# Varying a minibinder against an MmcQ/YjbR family protein

The target was an MmcQ/YjbR family DNA-binding protein from Pseudomonadota.

Target sequence: MTRLAAFDTFCARLPGSYMVVQWGGSHVHKVGPKMFAVGGGFPGEDGYVFKATPLAFQVLREQRVAIRAPYLPRGNWLRVEGGAMSNKELFANIEQSYRMVVASLPRAEKAKLGG

Starting binder sequence: SEAKALRKELRKALKDLKKIAKKLRKEVRAKGFKEEEDDELSYLFGFMDDLMRRAKKLIKNGSEDTKGLRQLIRVMKVLHKEAEELLEAFKAMN

Here is the predicted structure of the unmutated complex.
């Protein structure tokens, strides 16, 4: 299983998630109207994007494991290149990204996710 | 040469992408959205701007990298189509 396939499989397990292909082949994983993770496509063929907590945003950049995600100047979005982070670490960050994005959804959108 | 023909094709793709990006920005603004406040809009516009900057550089420098020129043209055309689809969606919005 490719890393991208494993990424897609992990994201698909998150409640209410779905994927669209955007931006020239990027796998954009969303919940409600909001994205929480991106993999594949140009320029990050082996890169992954997720929303980080303020602490993770600072720490992971200081450790040079991640950079600020291109084109996303707000919201503490990080990009991790292939090999810089294990799948376990990546998926933990993606799950946290998912939780933060769900927490930010309007009440009506959260209600659709149910329980 | 092949590279020269591709740079000419790249110049056309650049012109076309500039046009659709301008139209889309105007429509997004007209509908009351700010691209910097929406992650998907921010990403799309930033990516289009980056591709246009790369195209300008390759043309100005007379790039002979035919593989890179073809790849950039392909991605720019895909993004142009995505921008057109989004433009139509914004136009249909009340």
């Amino acid at each position: 299983m490719t890393r991208l396939a494993a990424f897609d499989t992990f994201c698909a397990r998150l409640p209410g998630s779905y994927m669209v292909v955007q931006w020239g082949g990027s796998h954009v994983h969303k919940v409600g109207p909001k994205m929480f993770a991106v993999g594949g496509g140009f320029p990050g063929e082996d890169g992954y994007v997720f929303k980080a907590t303020p602490l993770a945003f600072q720490v992971l950049r200081e450790q040079r494991v991640a950079i600020r995600a291109p084109y996303l100047p707000r919201g503490n979005w990080l990009r991790v290149e292939g090999g810089a982070m294990s799948n376990k670490e990546l998926f933990a960050n993606i799950e946290q990204s998912y939780r933060m994005v769900v927490a930010s959804l309007p009440r009506a959108e959260k209600a659709k996710l149910g329980g | 040469s092949e590279a020269k023909a591709l740079r000419k094709e790249l110049r056309k793709a650049l012109k076309d992408l500039k046009k659709i990006a301008k139209k889309l920005r105007k429509e997004v603004r007209a509908k009351g959205f700010k691209e910097e406040e929406d992650d998907e809009l921010s990403y799309l516009f930033g990516f289009m701007d980056d591709l246009m900057r790369r195209a300008k550089k390759l043309i100005k420098n007379g790039s002979e990298d035919t593989k890179g020129l073809r790849q950039l043209i392909r991605v720019m055309k895909v993004l142009h189509k995505e921008a057109e689809e989004l433009l139509e969606a914004f136009k249909a919005m009340n």

Every structure and ranking here reflects a computed prediction of the interface, and none was measured in a laboratory.

## Round 1: F47H

F47H ranked far lower than the starting design, which remained the incumbent. On the binder's second helix, Phe47 had rested against the target's Trp23, Phe42 and Tyr71. Histidine kept the latter two but lost Trp23, and binder Glu40 lost its hydrogen bond to target Gln22. A smaller, more polar ring probably suited these aromatic loop residues poorly.

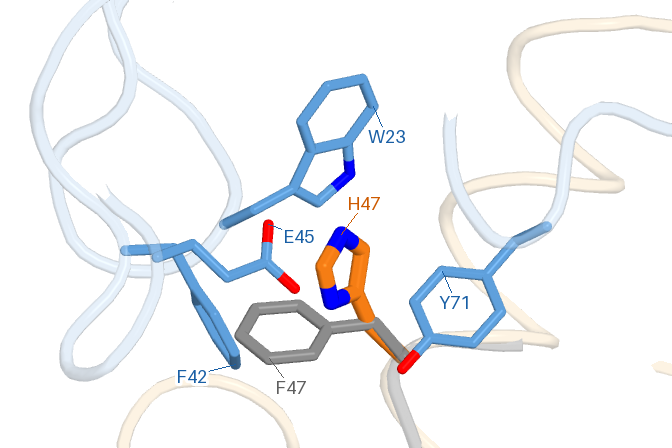
F47H beside target Trp23, Phe42, Glu45 and Tyr71, with the old side chain gray, the new one orange and target residues blue. Dashes in these pictures mark polar contacts in a single prediction; a bond that most other predictions lack is treated as absent in the text.

## Round 2: F47N

F47N also ranked far lower and was dropped. Asparagine reached only target Tyr71, while hydrogen bonds disappeared between binder Glu40 and target Gln22 and between binder Glu82 and the target's Gly24 backbone. Together with histidine, this suggested that position 47 needed a large, mostly nonpolar surface.

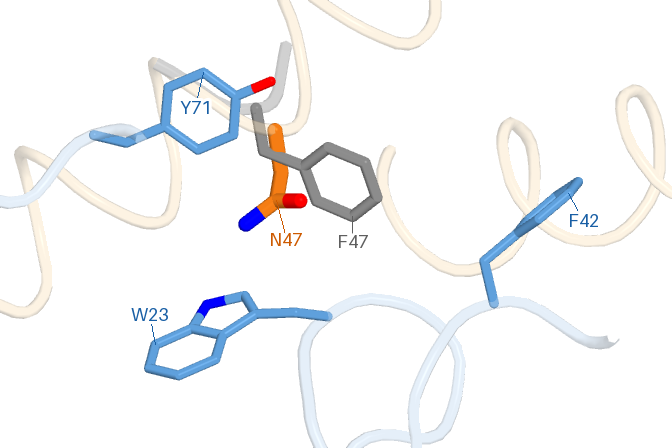
F47N with target Trp23, Phe42 and Tyr71.

## Round 3: Y43W/L51Y

With Y43W/L51Y, the design fell far below the incumbent. On the second helix, binder Tyr43 had nestled against target Trp23, Tyr71 and Leu72, whereas Leu51 only grazed target Phe42. The variant could not be placed reliably on the target. The larger rings may have crowded the interface, but neither could be blamed individually.

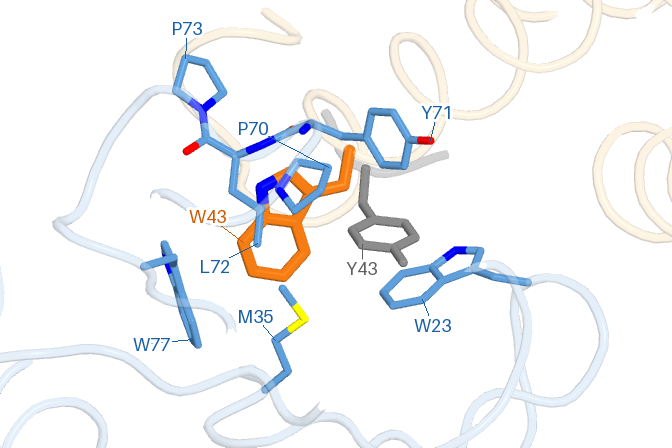
Y43W laid onto the earlier design's pose, near target Trp23, Met35, Tyr71 and Leu72.

## Round 4: E40D

E40D left the ranking essentially unchanged, and the incumbent stayed. Binder Glu40, on the second helix, had hydrogen-bonded to target Gln22, leaned on Trp23 and formed a salt bridge with Lys30. The shorter aspartate retained only the salt bridge, suggesting that charge mattered more here than reach. It also made the lost Gln22 bond an unlikely explanation for rounds 1 and 2.

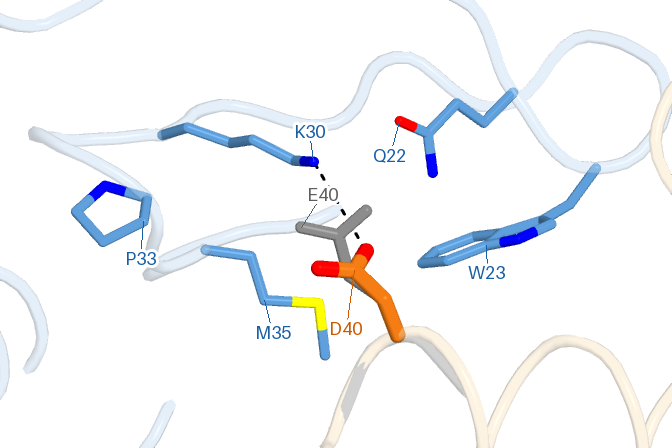
E40D with target Gln22, Trp23 and Lys30.

## Round 5: E40A/D50Y/E82Y

E40A/D50Y/E82Y ranked far lower and was discarded. Besides Glu40, it replaced binder Asp50, which had touched and hydrogen-bonded to target Tyr71, and third-helix Glu82, which had lain against target Gln22 and bonded to the backbone of Trp23 and Gly24. No dependable arrangement of the complex emerged. Removing these carboxylates plausibly dismantled the polar contacts, though their separate contributions were unresolved.

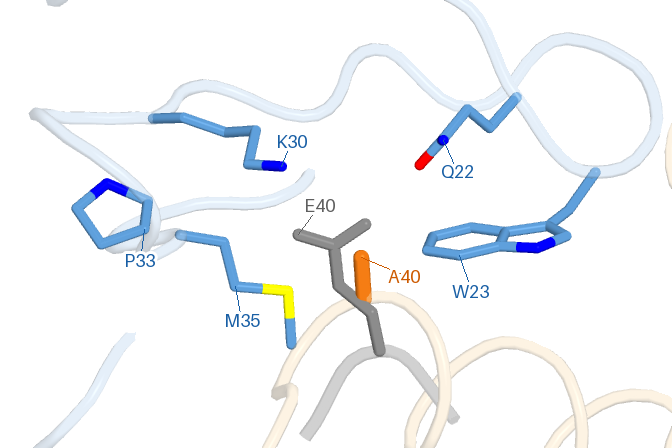
E40A with target Gln22, Trp23 and Lys30.

## Round 6: S42E

S42E ranked about level with the incumbent and was not kept. The binder's second-helix Ser42 had hydrogen-bonded to the backbone of target Tyr71. Glutamate instead met target Pro73 and formed a salt bridge with Arg74, against which binder Glu36 also settled. The new contacts apparently offset the lost one.

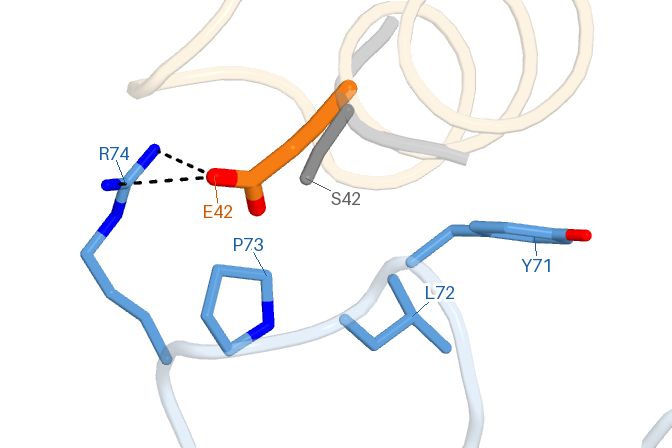
S42E beside target Tyr71, Leu72, Pro73 and Arg74.

## Round 7: S42I/F47V/Q71A

S42I/F47V/Q71A sent the ranking far lower, so the incumbent held. The binder lost the Ser42 hydroxyl, the Phe47 ring and the third-helix Gln71 side chain, which had brushed target Phe42. Its placement became too uncertain to read contacts from. Losing the ring was a reasonable suspect after rounds 1 and 2, but valine was not tested alone.

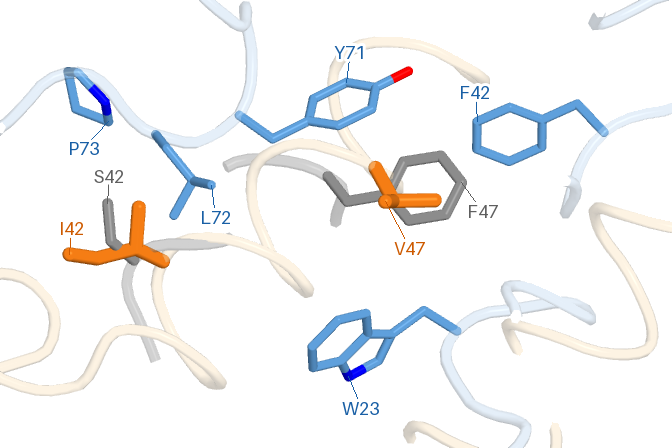
F47V and S42I with target Trp23, Phe42, Tyr71, Leu72 and Pro73.

## Round 8: G46L/D50I

The pair G46L/D50I ranked far lower and was set aside. Both second-helix positions had faced target Tyr71, Gly46 with a glancing contact and Asp50 with packing and a hydrogen bond. The prediction settled on no trustworthy orientation. Leucine may have filled space that Tyr71 needed, and isoleucine's side chain could not hydrogen-bond, so either could have contributed.

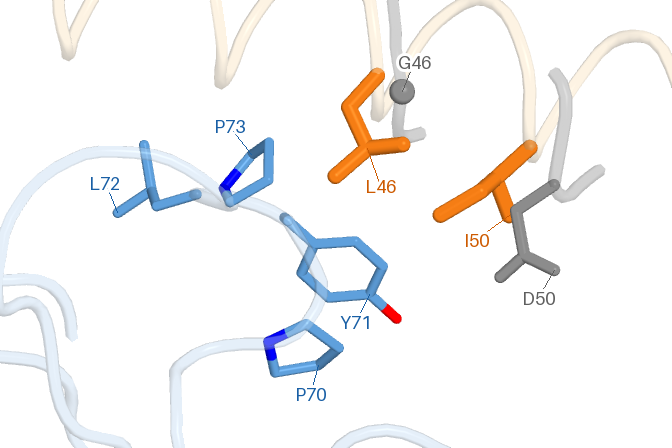
D50I and G46L beside target Pro70, Tyr71, Leu72 and Pro73.

## Round 9: A13V/E36D/E85A

A13V/E36D/E85A ranked higher and became the incumbent. In a binder loop, Glu36 had only skimmed target Arg74, whereas Asp36 made a backbone hydrogen bond with it. Binder positions 13 and 85, on the first and third helices, had no persistent target contact before or after. The new bond offered a possible explanation, but this round isolated none of the substitutions.

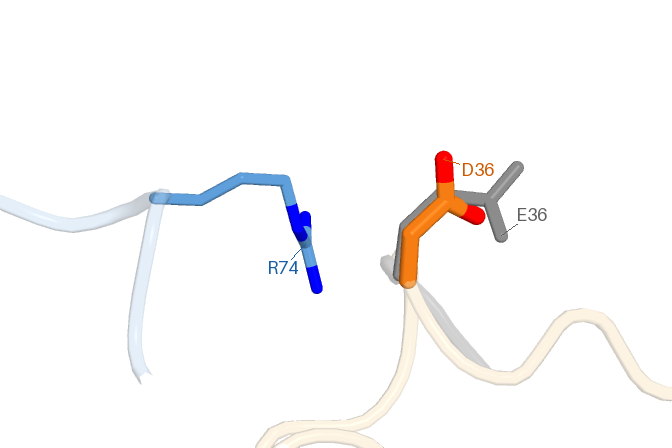
E36D beside target Arg74.

## Round 10: V13A

The reversal V13A made no appreciable difference to the ranking, so the incumbent kept Val13. Neither side chain engaged the target steadily, although binder Asp36 gained a salt bridge with target Arg74. The previous gain therefore probably came from E36D, E85A or both.

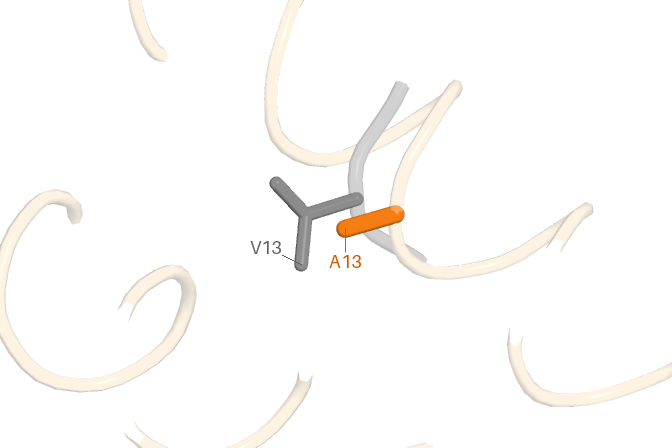
V13A, with no target residue close enough to draw.

## Round 11: V75I

V75I roughly tied with the incumbent and was not adopted. Valine and isoleucine both pressed against target Phe42 from the third helix, so the extra carbon seemed tolerated. Elsewhere, binder Gln71 lost contact with target Pro43, and the salt bridge between binder Asp36 and target Arg74 again appeared without lifting the ranking.

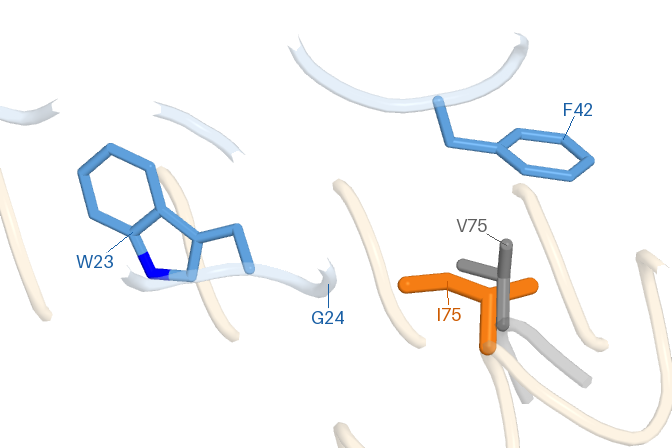
V75I with target Trp23, Gly24 and Phe42.

## Round 12: V13A/V78A

V13A/V78A ranked higher, and both substitutions were carried forward. Binder position 13 still had no steady partner, and third-helix position 78 only brushed target Gly24 with either side chain. Because V13A alone had been neutral, V78A was the likelier cause, although the contacts did not explain why.

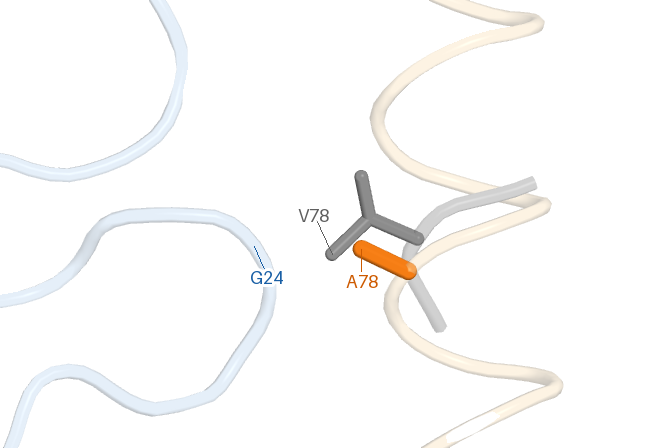
V78A beside target Gly24.

## Round 13: Y43L/R54P

Y43L/R54P ranked far below the new incumbent and was rejected. Binder Leu43 kept tyrosine's partners and added target Met35, while Pro54 lost arginine's salt bridge to target Glu45. Binder Phe47 gained contact with target Phe42, which it lacked in this incumbent, but binder Leu44 left target Trp23 and Glu82 lost its bond to target Gly24. Proline lacks a backbone amide hydrogen and may have distorted the second helix, though its effect could not be separated from leucine's.

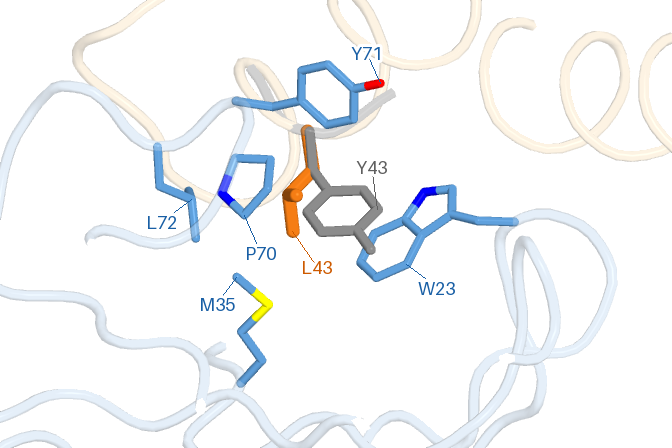
Y43L with target Trp23, Met35, Tyr71 and Leu72.

## Round 14: S42F/G46W

For S42F/G46W the ranking was far lower, leaving the incumbent in place. Binder Ser42 had bonded to the target's Tyr71 backbone, and Gly46 had lightly touched the same residue. With large rings at both sites, no reliable complex was predicted. As in round 8, crowding near target Tyr71 was a plausible cause.

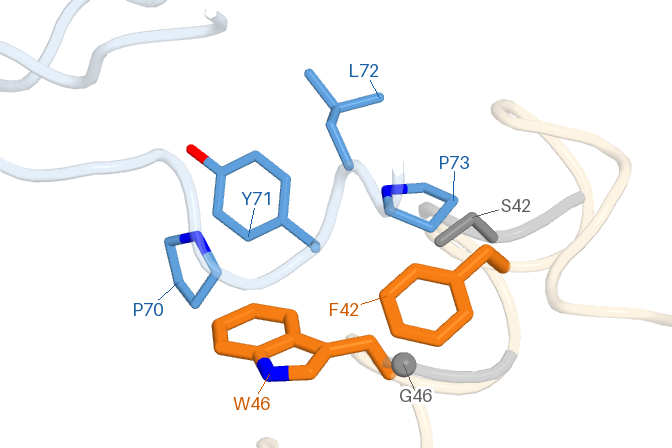
S42F and G46W beside target Pro70, Tyr71, Leu72 and Pro73.

## Round 15: E37Y/A78H

E37Y/A78H ranked lower and was not retained. In the binder loop, Glu37 had formed a salt bridge with target Arg74, which tyrosine scarcely reached. Binder His78 sat more fully against target Gly24 than alanine had, while Leu44 lost contact with target Trp23. The missing charge, the added bulk or both could have been responsible.

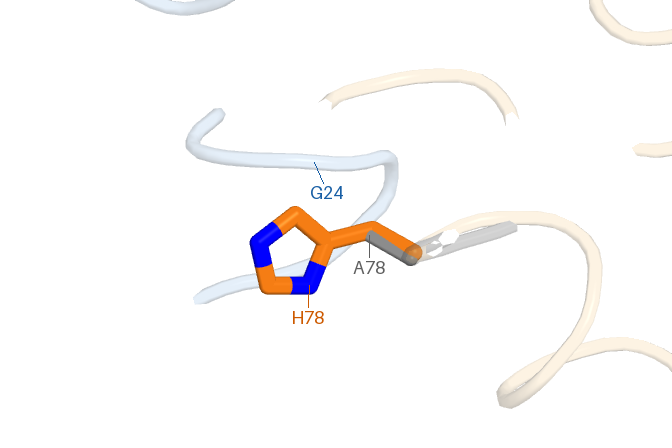
A78H beside target Gly24.

## Round 16: D39E/L79A

D39E/L79A came in lower than the incumbent, which stood. On the second helix, Glu39 preserved aspartate's contacts with target Leu72 and Trp77, adding Met35 and a salt bridge to Lys34. Binder Asp36 and Glu37 also settled against target Arg74. However, shortening third-helix Leu79 removed its contact with target Trp23, and binder Glu82 lost its bond to target Gly24. These losses may have outweighed the additions.

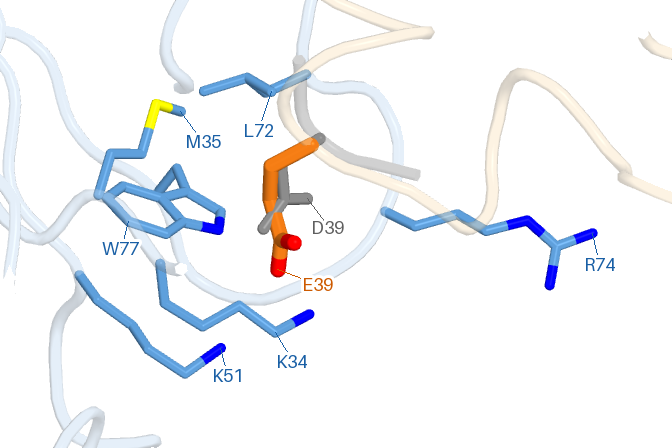
D39E with target Lys34, Met35, Leu72 and Trp77.

## Round 17: E82Q

E82Q lowered the ranking, so the binder kept Glu82. Glutamine preserved the hydrogen bond to the target's Trp23 backbone but lost the bond to Gly24 and the packing against Gln22. A carboxylate can accept hydrogen bonds through both oxygens, which probably suited this stretch of backbone better than an amide did.

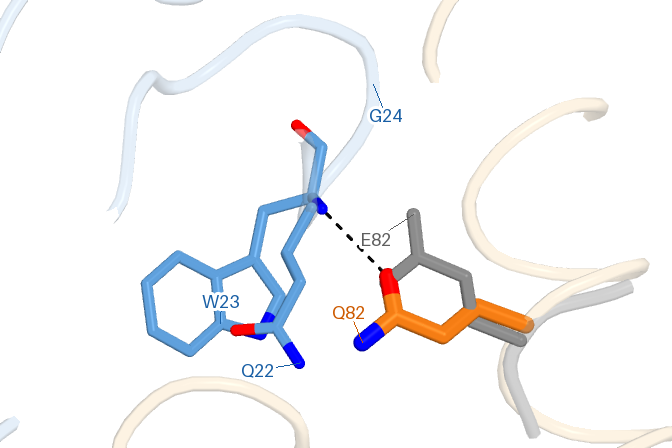
E82Q with target Gln22, Trp23 and Gly24.

## Round 18: F47Y

F47Y ranked higher and took over as the incumbent. Tyrosine maintained phenylalanine's contacts with target Trp23 and Tyr71 and added a hydrogen bond to the target's Phe42 backbone. Binder Leu51 also came to rest on that phenylalanine. Unlike histidine and asparagine, tyrosine supplied a polar group while preserving the full six-carbon ring, which likely explained the difference.

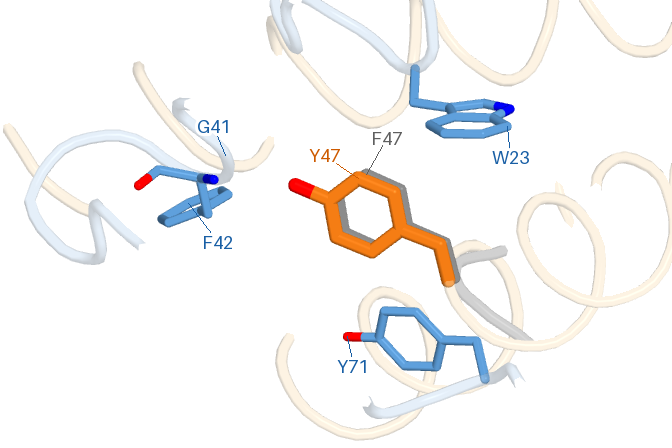
F47Y with target Trp23, Gly41, Phe42 and Tyr71.

## The final design

The best design overall carried E36D/F47Y/V78A/E85A. It ranked far higher than the start, and its interface was predicted with confidence.

Final binder sequence: SEAKALRKELRKALKDLKKIAKKLRKEVRAKGFKEDEDDELSYLFGYMDDLMRRAKKLIKNGSEDTKGLRQLIRVMKALHKEAEALLEAFKAMN

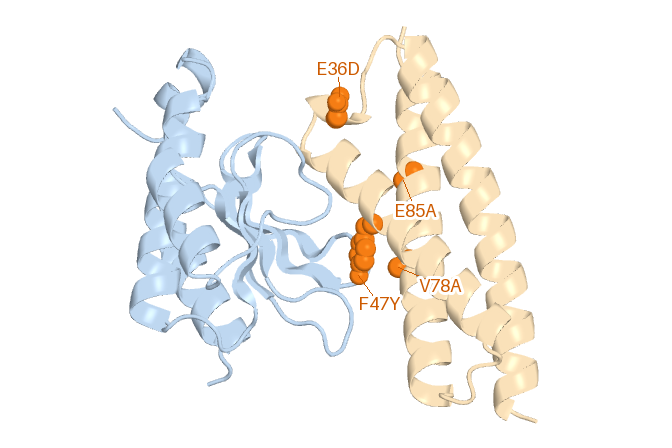
The whole final complex, with the target pale blue, the binder pale orange and side chains that differ from the start as orange spheres.

## What this target wants from a binder

The predictions favored aromatic and aliphatic side chains covering the target's Trp23, Phe42 and Tyr71. Binder position 47 gave the clearest lesson: tyrosine ranked above phenylalanine, and smaller polar residues far below. Around it, binder Tyr43, Leu44 and Leu79 met target Trp23, while Leu51, Leu72 and Val75 met target Phe42, with isoleucine tolerated at 75. Binder Asp39 lay against target Leu72 and Trp77.

Among polar contacts, the predictions preferred glutamate to glutamine at binder position 82, facing the target's Trp23 and Gly24 backbone, and accepted either acid at 40, opposite target Lys30. Serine and glutamate served about equally at binder position 42. The best design also kept Asp50 for target Tyr71, Arg54 for target Glu45 and acidic loop residues near target Arg74, although none of these was tested alone.

The predictions also appeared to favor small residues at binder positions 46 and 78. The things to avoid, as inferred from combined substitutions, were hydrophobic bulk at 42 and 46, replacing Tyr43, proline within the second helix and trimming Leu79.